# Reading a minibinder's interface with a bacterial transcriptional regulator

The target, a bacterial transcriptional regulator: MTAGDLDTTTDSQATDSGATDSGATETPHHHGYISSKDAYLKRLRRIEGQARGLQRMVEEDKYCIDILTQVSAMTKALHAVSIGLLEDHIAHCVVDAAAKGGPDADEKIKEVSDAIARLLK

The starting minibinder, 91 residues long: SKVEELRREAERLRAEIRANPGDPNAQEKVERLFRKILKHFKELVEEARRIAASENKDEAYSARIMAQLKMLYKYLLRVVAAFAEARVENQ

Structure prediction before any mutation:
Amino acid sequence: MTAGDLDTTTDSQATDSGATDSGATETPHHHGYISSKDAYLKRLRRIEGQARGLQRMVEEDKYCIDILTQVSAMTKALHAVSIGLLEDHIAHCVVDAAAKGGPDADEKIKEVSDAIARLLK
Amino acid sequence: SKVEELRREAERLRAEIRANPGDPNAQEKVERLFRKILKHFKELVEEARRIAASENKDEAYSARIMAQLKMLYKYLLRVVAAFAEARVENQ
């Protein structure tokens, strides 16, 4: 009746490999759109890693308060992404309103305002 | 100016939130500031539209209006970020 260690299966599950960084290929320089997209993807990949770490903590039966602490860290990271997305979209709404070509600038302003209101709730 | 008044109000509220993260009234205070900023934002948008529809476009004035629009939301987003962070820290 013992056997109490849950045998970690061997590590053949493999996780390996972050070894392949992209190396250095010669990407053509793109304007700021590609740079912003790359920055968001980098943040999201870090959050994805945080989610996998949470899965491992649950699998290993870590103390729930420690898991909740990591949930809080991930929540803060997602909020930072949301704030950055809103900042970028506000810049576009301001340009559209000033150019006055958009027939629905008020509606775009309302969408951004509603998104901010959701962050407050 | 109205934008400067709102900036000071936002800076004060942001500091208040960071000093007392557990304030149960913080959300209501942020919502009130949000409504003030949104009201003035809409006024500036209407002014930008009026300038754009006129035959006599004043590019410097238009640029000033655009800068004010961007500043208003930047002030608001700093407060929203502080509120969101305070809420997570109290969970």

The site is mostly helical. The target's Ile83, Leu86, Ile90, Val94, Ile109, Ile116 and Leu120 form a long nonpolar surface, with the charged Lys76 toward one end and Asp106 toward the other. The binder lays its second and third helices along it.

All structures and binding effects here come from computation, not measurement, and may be mistaken. Each mutant is built on, and compared with, the best design so far, called the baseline.

## Around the target's last helix and C-terminus

What does Gln27→Ile do on the binder's second helix?

Result: It is expected to hurt. Gln27 only grazes the target's Leu120 and Lys121, yet with isoleucine no reliable bound arrangement emerges. Such light contacts do not explain the loss.

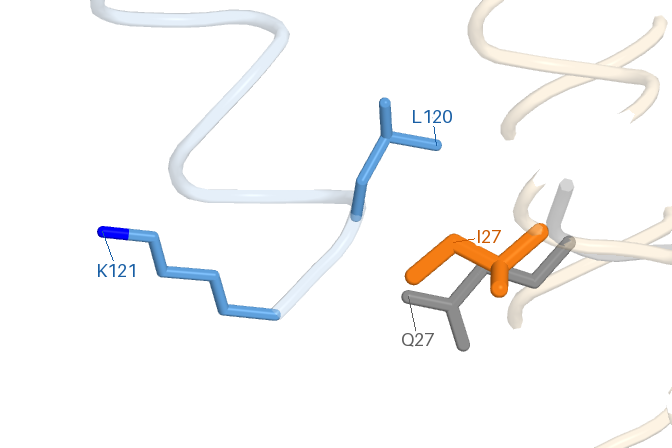
Gln27→Ile near the target's Leu120 and Lys121, with the old side chain gray, the new one orange and target residues blue. Only one of the repeated predictions is pictured each time, with dashes for its possible hydrogen bonds; some don't hold up in repeat predictions, and the text doesn't count them.

How does an aromatic ring fare there, with Gln27→Phe?

Result: Computed binding goes down, and the binder's placement is again uncertain. Two nonpolar replacements faring alike suggests that this rim position prefers a polar side chain.

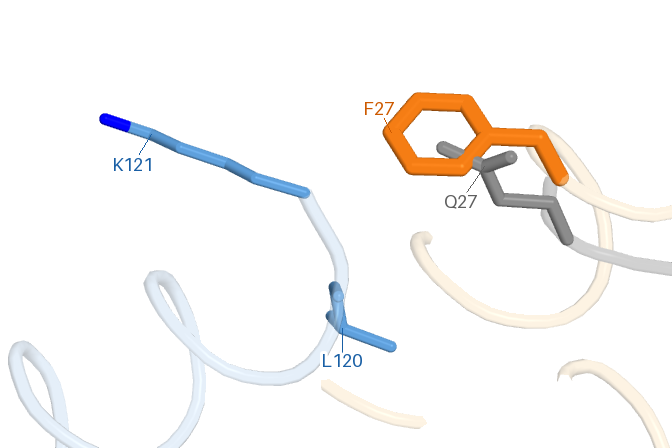
Gln27→Phe beside the target's Leu120 and Lys121.

What happens with Arg87→Val on the third helix?

Result: Predicted binding is weaker. Arg87 hydrogen-bonds to the backbone of the target's last residues, Leu119, Leu120 and Lys121. Valine's short side chain cannot donate such bonds, which may be why the complex no longer models convincingly.

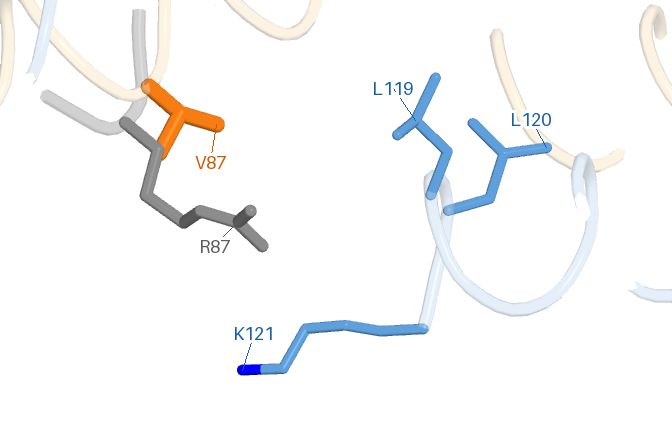
Arg87→Val with the target's Leu119, Leu120 and Lys121.

What about exchanging rings on the second helix, with Phe34→His?

Result: Computed binding goes up sharply, and this becomes the baseline. Phenylalanine rests against the target's Ser113, Ile116 and Ala117. Histidine keeps the first two and adds a hydrogen bond to Ser113, so a smaller, polar ring plausibly suits the serine hydroxyl better. Contacts also shift farther along, where the binder's Val45 moves from the target's Ala97 to Ala98.

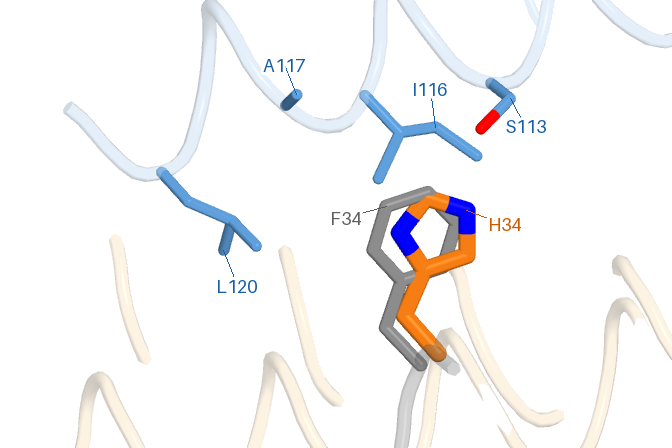
Phe34→His among the target's Ser113, Ile116, Ala117 and Leu120.

How do Glu85→Ile and Arg87→Gly act together?

Result: The pair is predicted to be strongly deleterious, and no dependable complex is found. Glu85 only brushes the target's Lys76, whereas Arg87 bonds to the backbone of the target's Leu120 and Lys121. Given the valine mutant, losing arginine is a likely contributor, and glycine may also loosen the helix, but the two mutations are not separated.

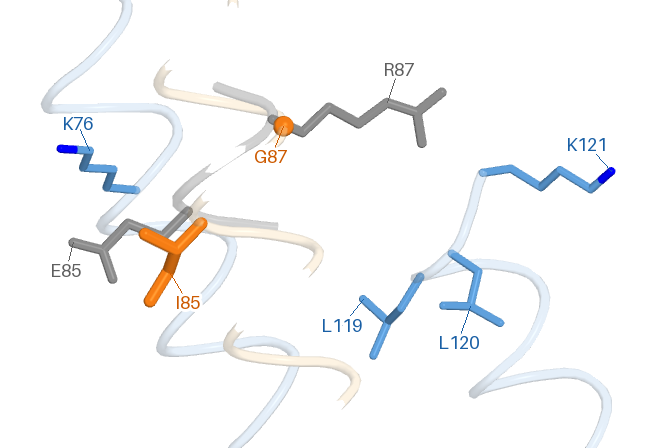
Arg87→Gly and Glu85→Ile with the target's Lys76, Leu119, Leu120 and Lys121.

## Along the binder's third helix

Does shape matter at constant size, as in Leu77→Ile?

Result: The swap is expected to hurt. Leu77 sits among the target's Ile83, Leu86, Glu87 and Ile116. Isoleucine picks up the target's Ile90 but loses Ile83 and Ile116, and the binder's Lys74 loses its salt bridge to the target's Glu87. Branching nearer the backbone seems to span this patch less well.

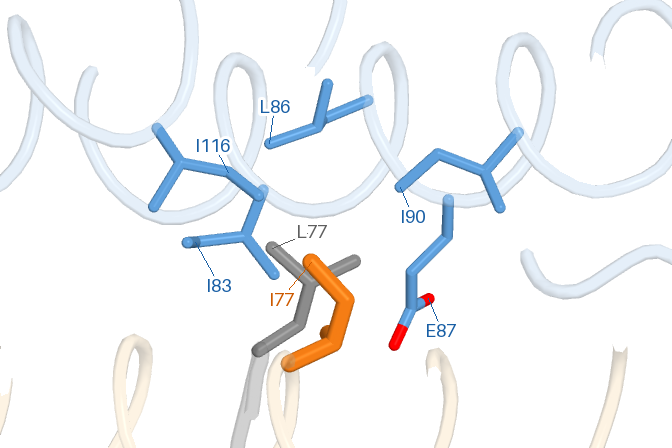
Leu77→Ile amid the target's Ile83, Leu86, Glu87, Ile90 and Ile116.

What comes of pairing Met66→Trp with Tyr73→Val?

Result: Predicted binding is much weaker, with no trustworthy placement of the binder. In the baseline, Met66 touches the target's Val95 and Ala99, while Tyr73 covers the target's Ile90, Val112 and Ile116. Tryptophan could crowd its spot and valine could leave a hollow; either or both may be responsible.

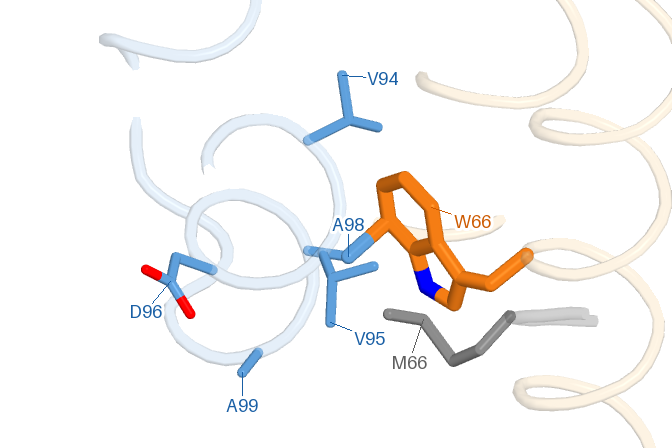
Met66→Trp near the target's Val94, Val95, Asp96, Ala98 and Ala99.

What does a longer side chain do, with Ala84→Leu?

Result: It is expected to help greatly, and Leu84 joins His34 in the baseline. Alanine meets only the target's His79, while leucine also reaches Leu119. Filling that space with hydrocarbon appears to outweigh losing the binder's Val80 contact with the same leucine and its Lys74 salt bridge.

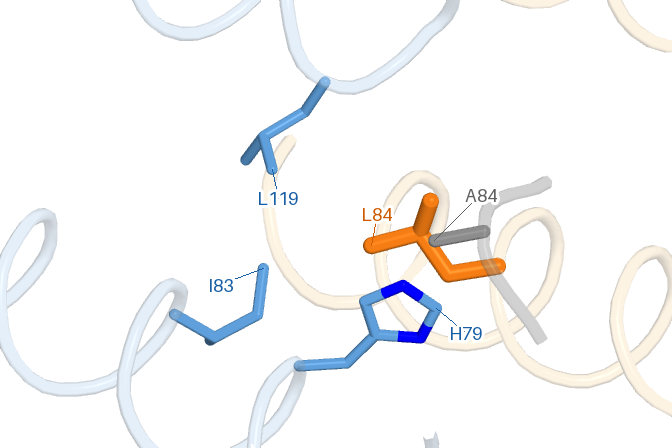
Ala84→Leu with the target's His79, Ile83 and Leu119.

## The central nonpolar surface and its flanks

How does the baseline respond to Ala48→Val plus Lys70→Tyr?

Result: The combination is predicted to be neutral and is not kept. Val48 settles against the target's Ala98, which alanine only skims, and position 70 trades the target's Val95 for Ala91. Meanwhile the binder's Phe41 and Met66 lose the target's Val94 and Val95, respectively, so gains and losses may cancel.

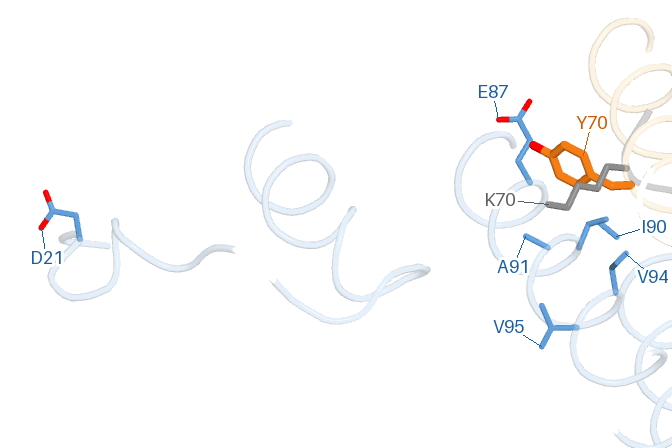
Lys70→Tyr near the target's Glu87, Ile90, Ala91, Val94 and Val95.

And Phe41→Val together with Ala52→Lys?

Result: Predicted binding is stronger, and both mutations enter the baseline. Val41 holds on to the target's Ile109 but gives up Val94. Where Ala52 hardly reaches the target's Ala99, the longer lysine lies against the target's Lys100 and Gly101, extending the interface onto a loop. Neither mutation is tested alone, so neither can claim the gain.

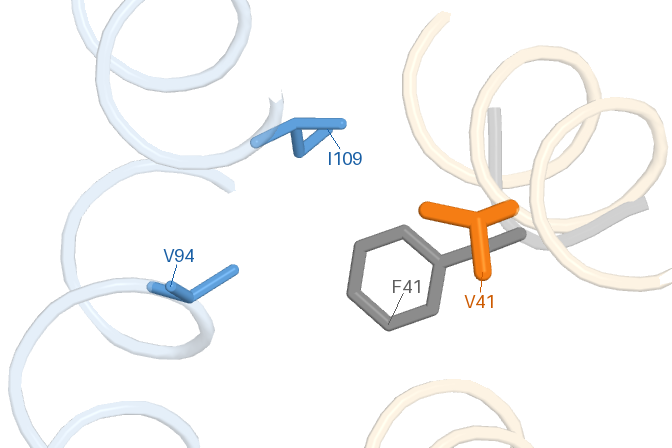
Phe41→Val beside the target's Val94 and Ile109.

What follows from Leu69→Ile with Arg87→Lys?

Result: Computed binding is about level, and the baseline stands. Position 69 remains at the fringe, near the target's Ala98. Lys87 keeps a hydrogen bond to the backbone of the target's Lys121, though not Leu119 or Leu120. Set beside valine and glycine, this suggests that a long, positive hydrogen-bond donor is what counts here.

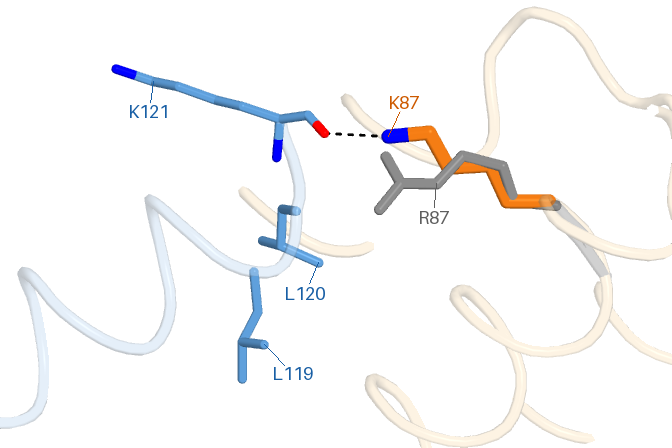
Arg87→Lys facing the target's Leu119, Leu120 and Lys121.

What does added bulk do in Val80→Phe?

Result: Computed binding goes down steeply. The ring retains valine's contacts with the target's Ile83 and Leu120 and adds Leu119. However, the binder's Leu77, Lys70 and Arg49 lose the target's Ile116, Ala91 and Gly101, respectively. A large ring may prop the helices apart, paying for one local contact with packing along the interface.

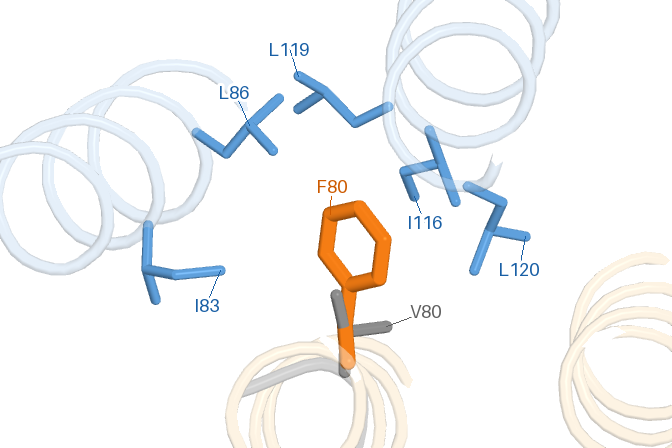
Val80→Phe among the target's Ile83, Leu86, Ile116, Leu119 and Leu120.

What is the effect of Leu69→Lys and Lys74→Met?

Result: Together they are predicted to be deleterious. Lys69 loses leucine's faint touch on the target's Ala98, while Met74 rests more firmly on the target's Glu87 but cannot pair with its charge. Packing on the target's Ala99, Gly101 and Ile109 also disappears, which may account for the cost.

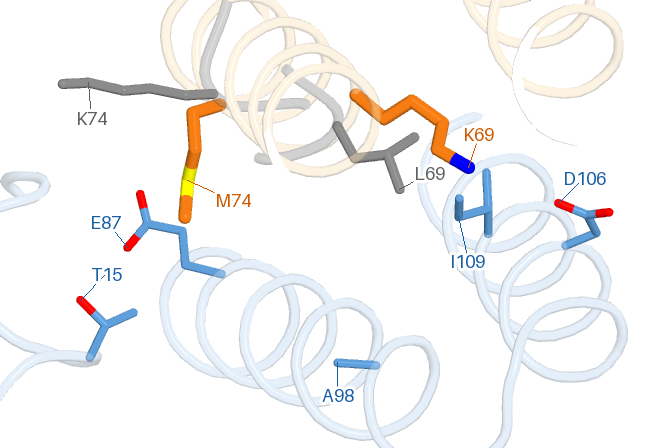
Leu69→Lys and Lys74→Met with target residues including Glu87, Ala98, Asp106 and Ile109.

## The two ends of the interface

What does Gln91→Ser do at the binder's tip?

Result: Predicted binding is essentially unchanged, and glutamine stays. Neither side chain makes lasting contact with the target from this loop position.

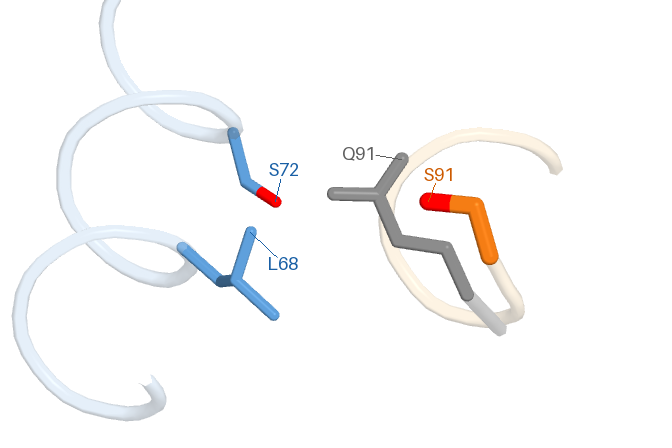
Gln91→Ser with the target's Leu68 and Ser72.

At the other end, what about Arg49→Lys?

Result: It is predicted to be neutral, so arginine remains. Lysine preserves the salt bridge to the target's Asp106 and the packing on Gly101, but drops a hydrogen bond to the backbone of Gly102. That bond seems dispensable while the charge pair survives.

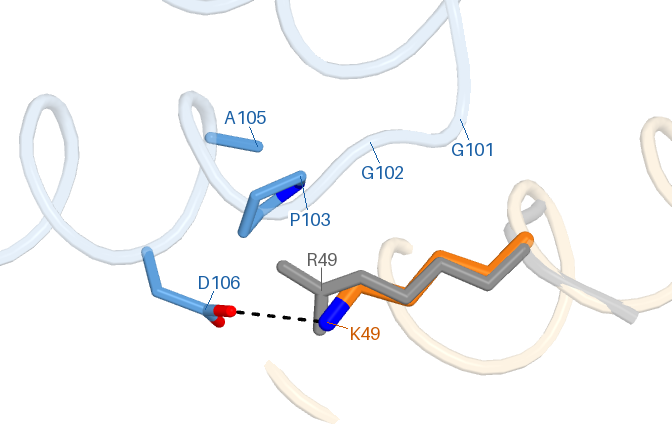
Arg49→Lys by the target's Gly101, Gly102, Pro103, Ala105 and Asp106.

## The target helix from Lys76 to Val95

How does removing a charge play out in Lys70→Met?

Result: Computed binding holds steady, and the mutation is not adopted. Both side chains lie against the target's Ala91 and Val95, and methionine adds Ile90. Lysine's hydrocarbon stem probably already does much the same job.

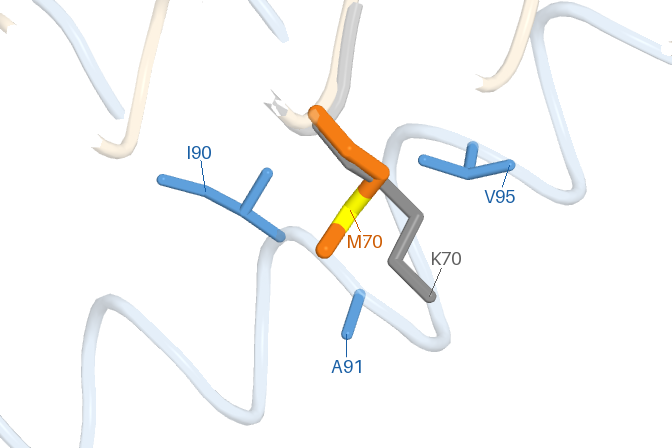
Lys70→Met against the target's Ile90, Ala91 and Val95.

What happens when Tyr73→His accompanies Glu89→Arg?

Result: The pair is expected to make little difference and is set aside. Histidine keeps the target's Ile90 but loses Val112, and Arg89 forfeits the salt bridge to the target's Lys76. Contacts from the binder's His34 and Leu38 to the target's Ser113, including a restored hydrogen bond, may compensate.

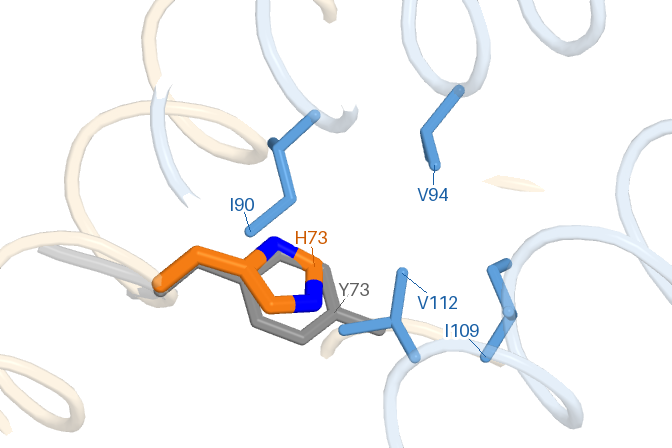
Tyr73→His near the target's Ile90, Val94, Ile109 and Val112.

How do Leu77→Arg and Val88→Thr fare together?

Result: They are expected to hurt badly. Arg77 forms a salt bridge with the target's Glu87 but abandons Ile83, Leu86 and Ile116. Thr88 keeps the target's Lys76 while losing Ser72 and Thr75. The new charge pair apparently cannot repay the packing lost across both positions.

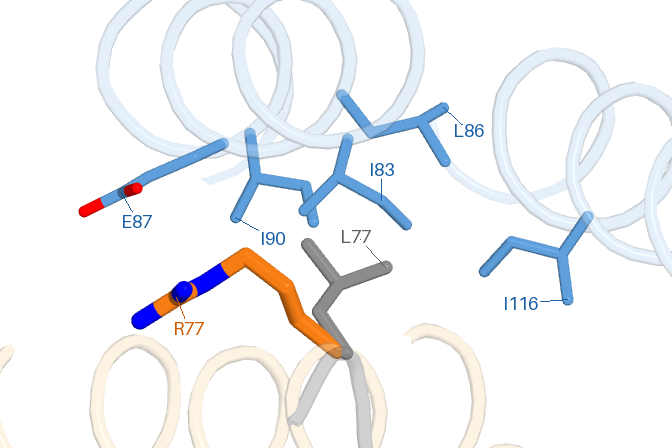
Leu77→Arg amid the target's Ile83, Leu86, Glu87, Ile90 and Ile116.

## The whole interface

The best design carries Phe34→His, Phe41→Val, Ala52→Lys and Ala84→Leu, and its predicted binding is much stronger than the starting design's.

Its sequence: SKVEELRREAERLRAEIRANPGDPNAQEKVERLHRKILKHVKELVEEARRIKASENKDEAYSARIMAQLKMLYKYLLRVVAAFLEARVENQ

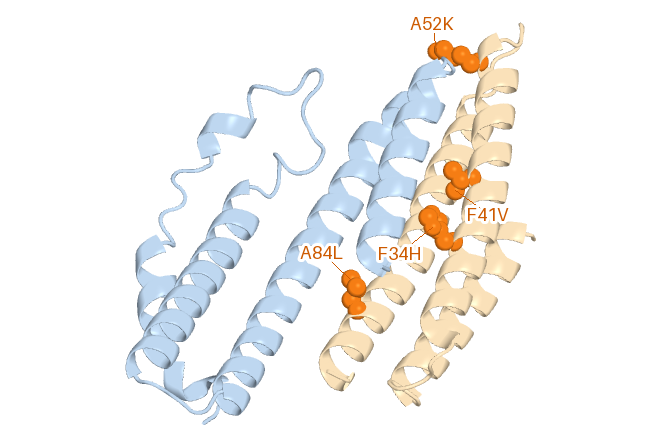
The final complex, with the target pale blue, the binder pale orange and side chains that differ from the start as orange spheres.

The predictions favor a closely fitted nonpolar core on the binder: leucine at 77, compact valine at 80, and leucine at 84 to reach the target's His79 and Leu119. At binder position 34 they prefer histidine to phenylalanine, although its hydrogen bond to the target's Ser113 comes and goes and is absent from the final model. The binder's Val41 and Lys52 are favored as a pair.

Toward the ends, long positive side chains at binder positions 87 and 49 meet the target's terminal backbone and Asp106, respectively, and either arginine or lysine appears to serve. Binder positions 70 and 91 tolerate the replacements tried.

The predictions argue against isoleucine or phenylalanine at binder position 27, a short side chain at 87, a bulky ring at 80, and isoleucine or, less certainly, arginine at 77. They also disfavor Trp66 with Val73 and Lys69 with Met74. On this target, an added contact is expected to be worth little if it unsettles the packing around it.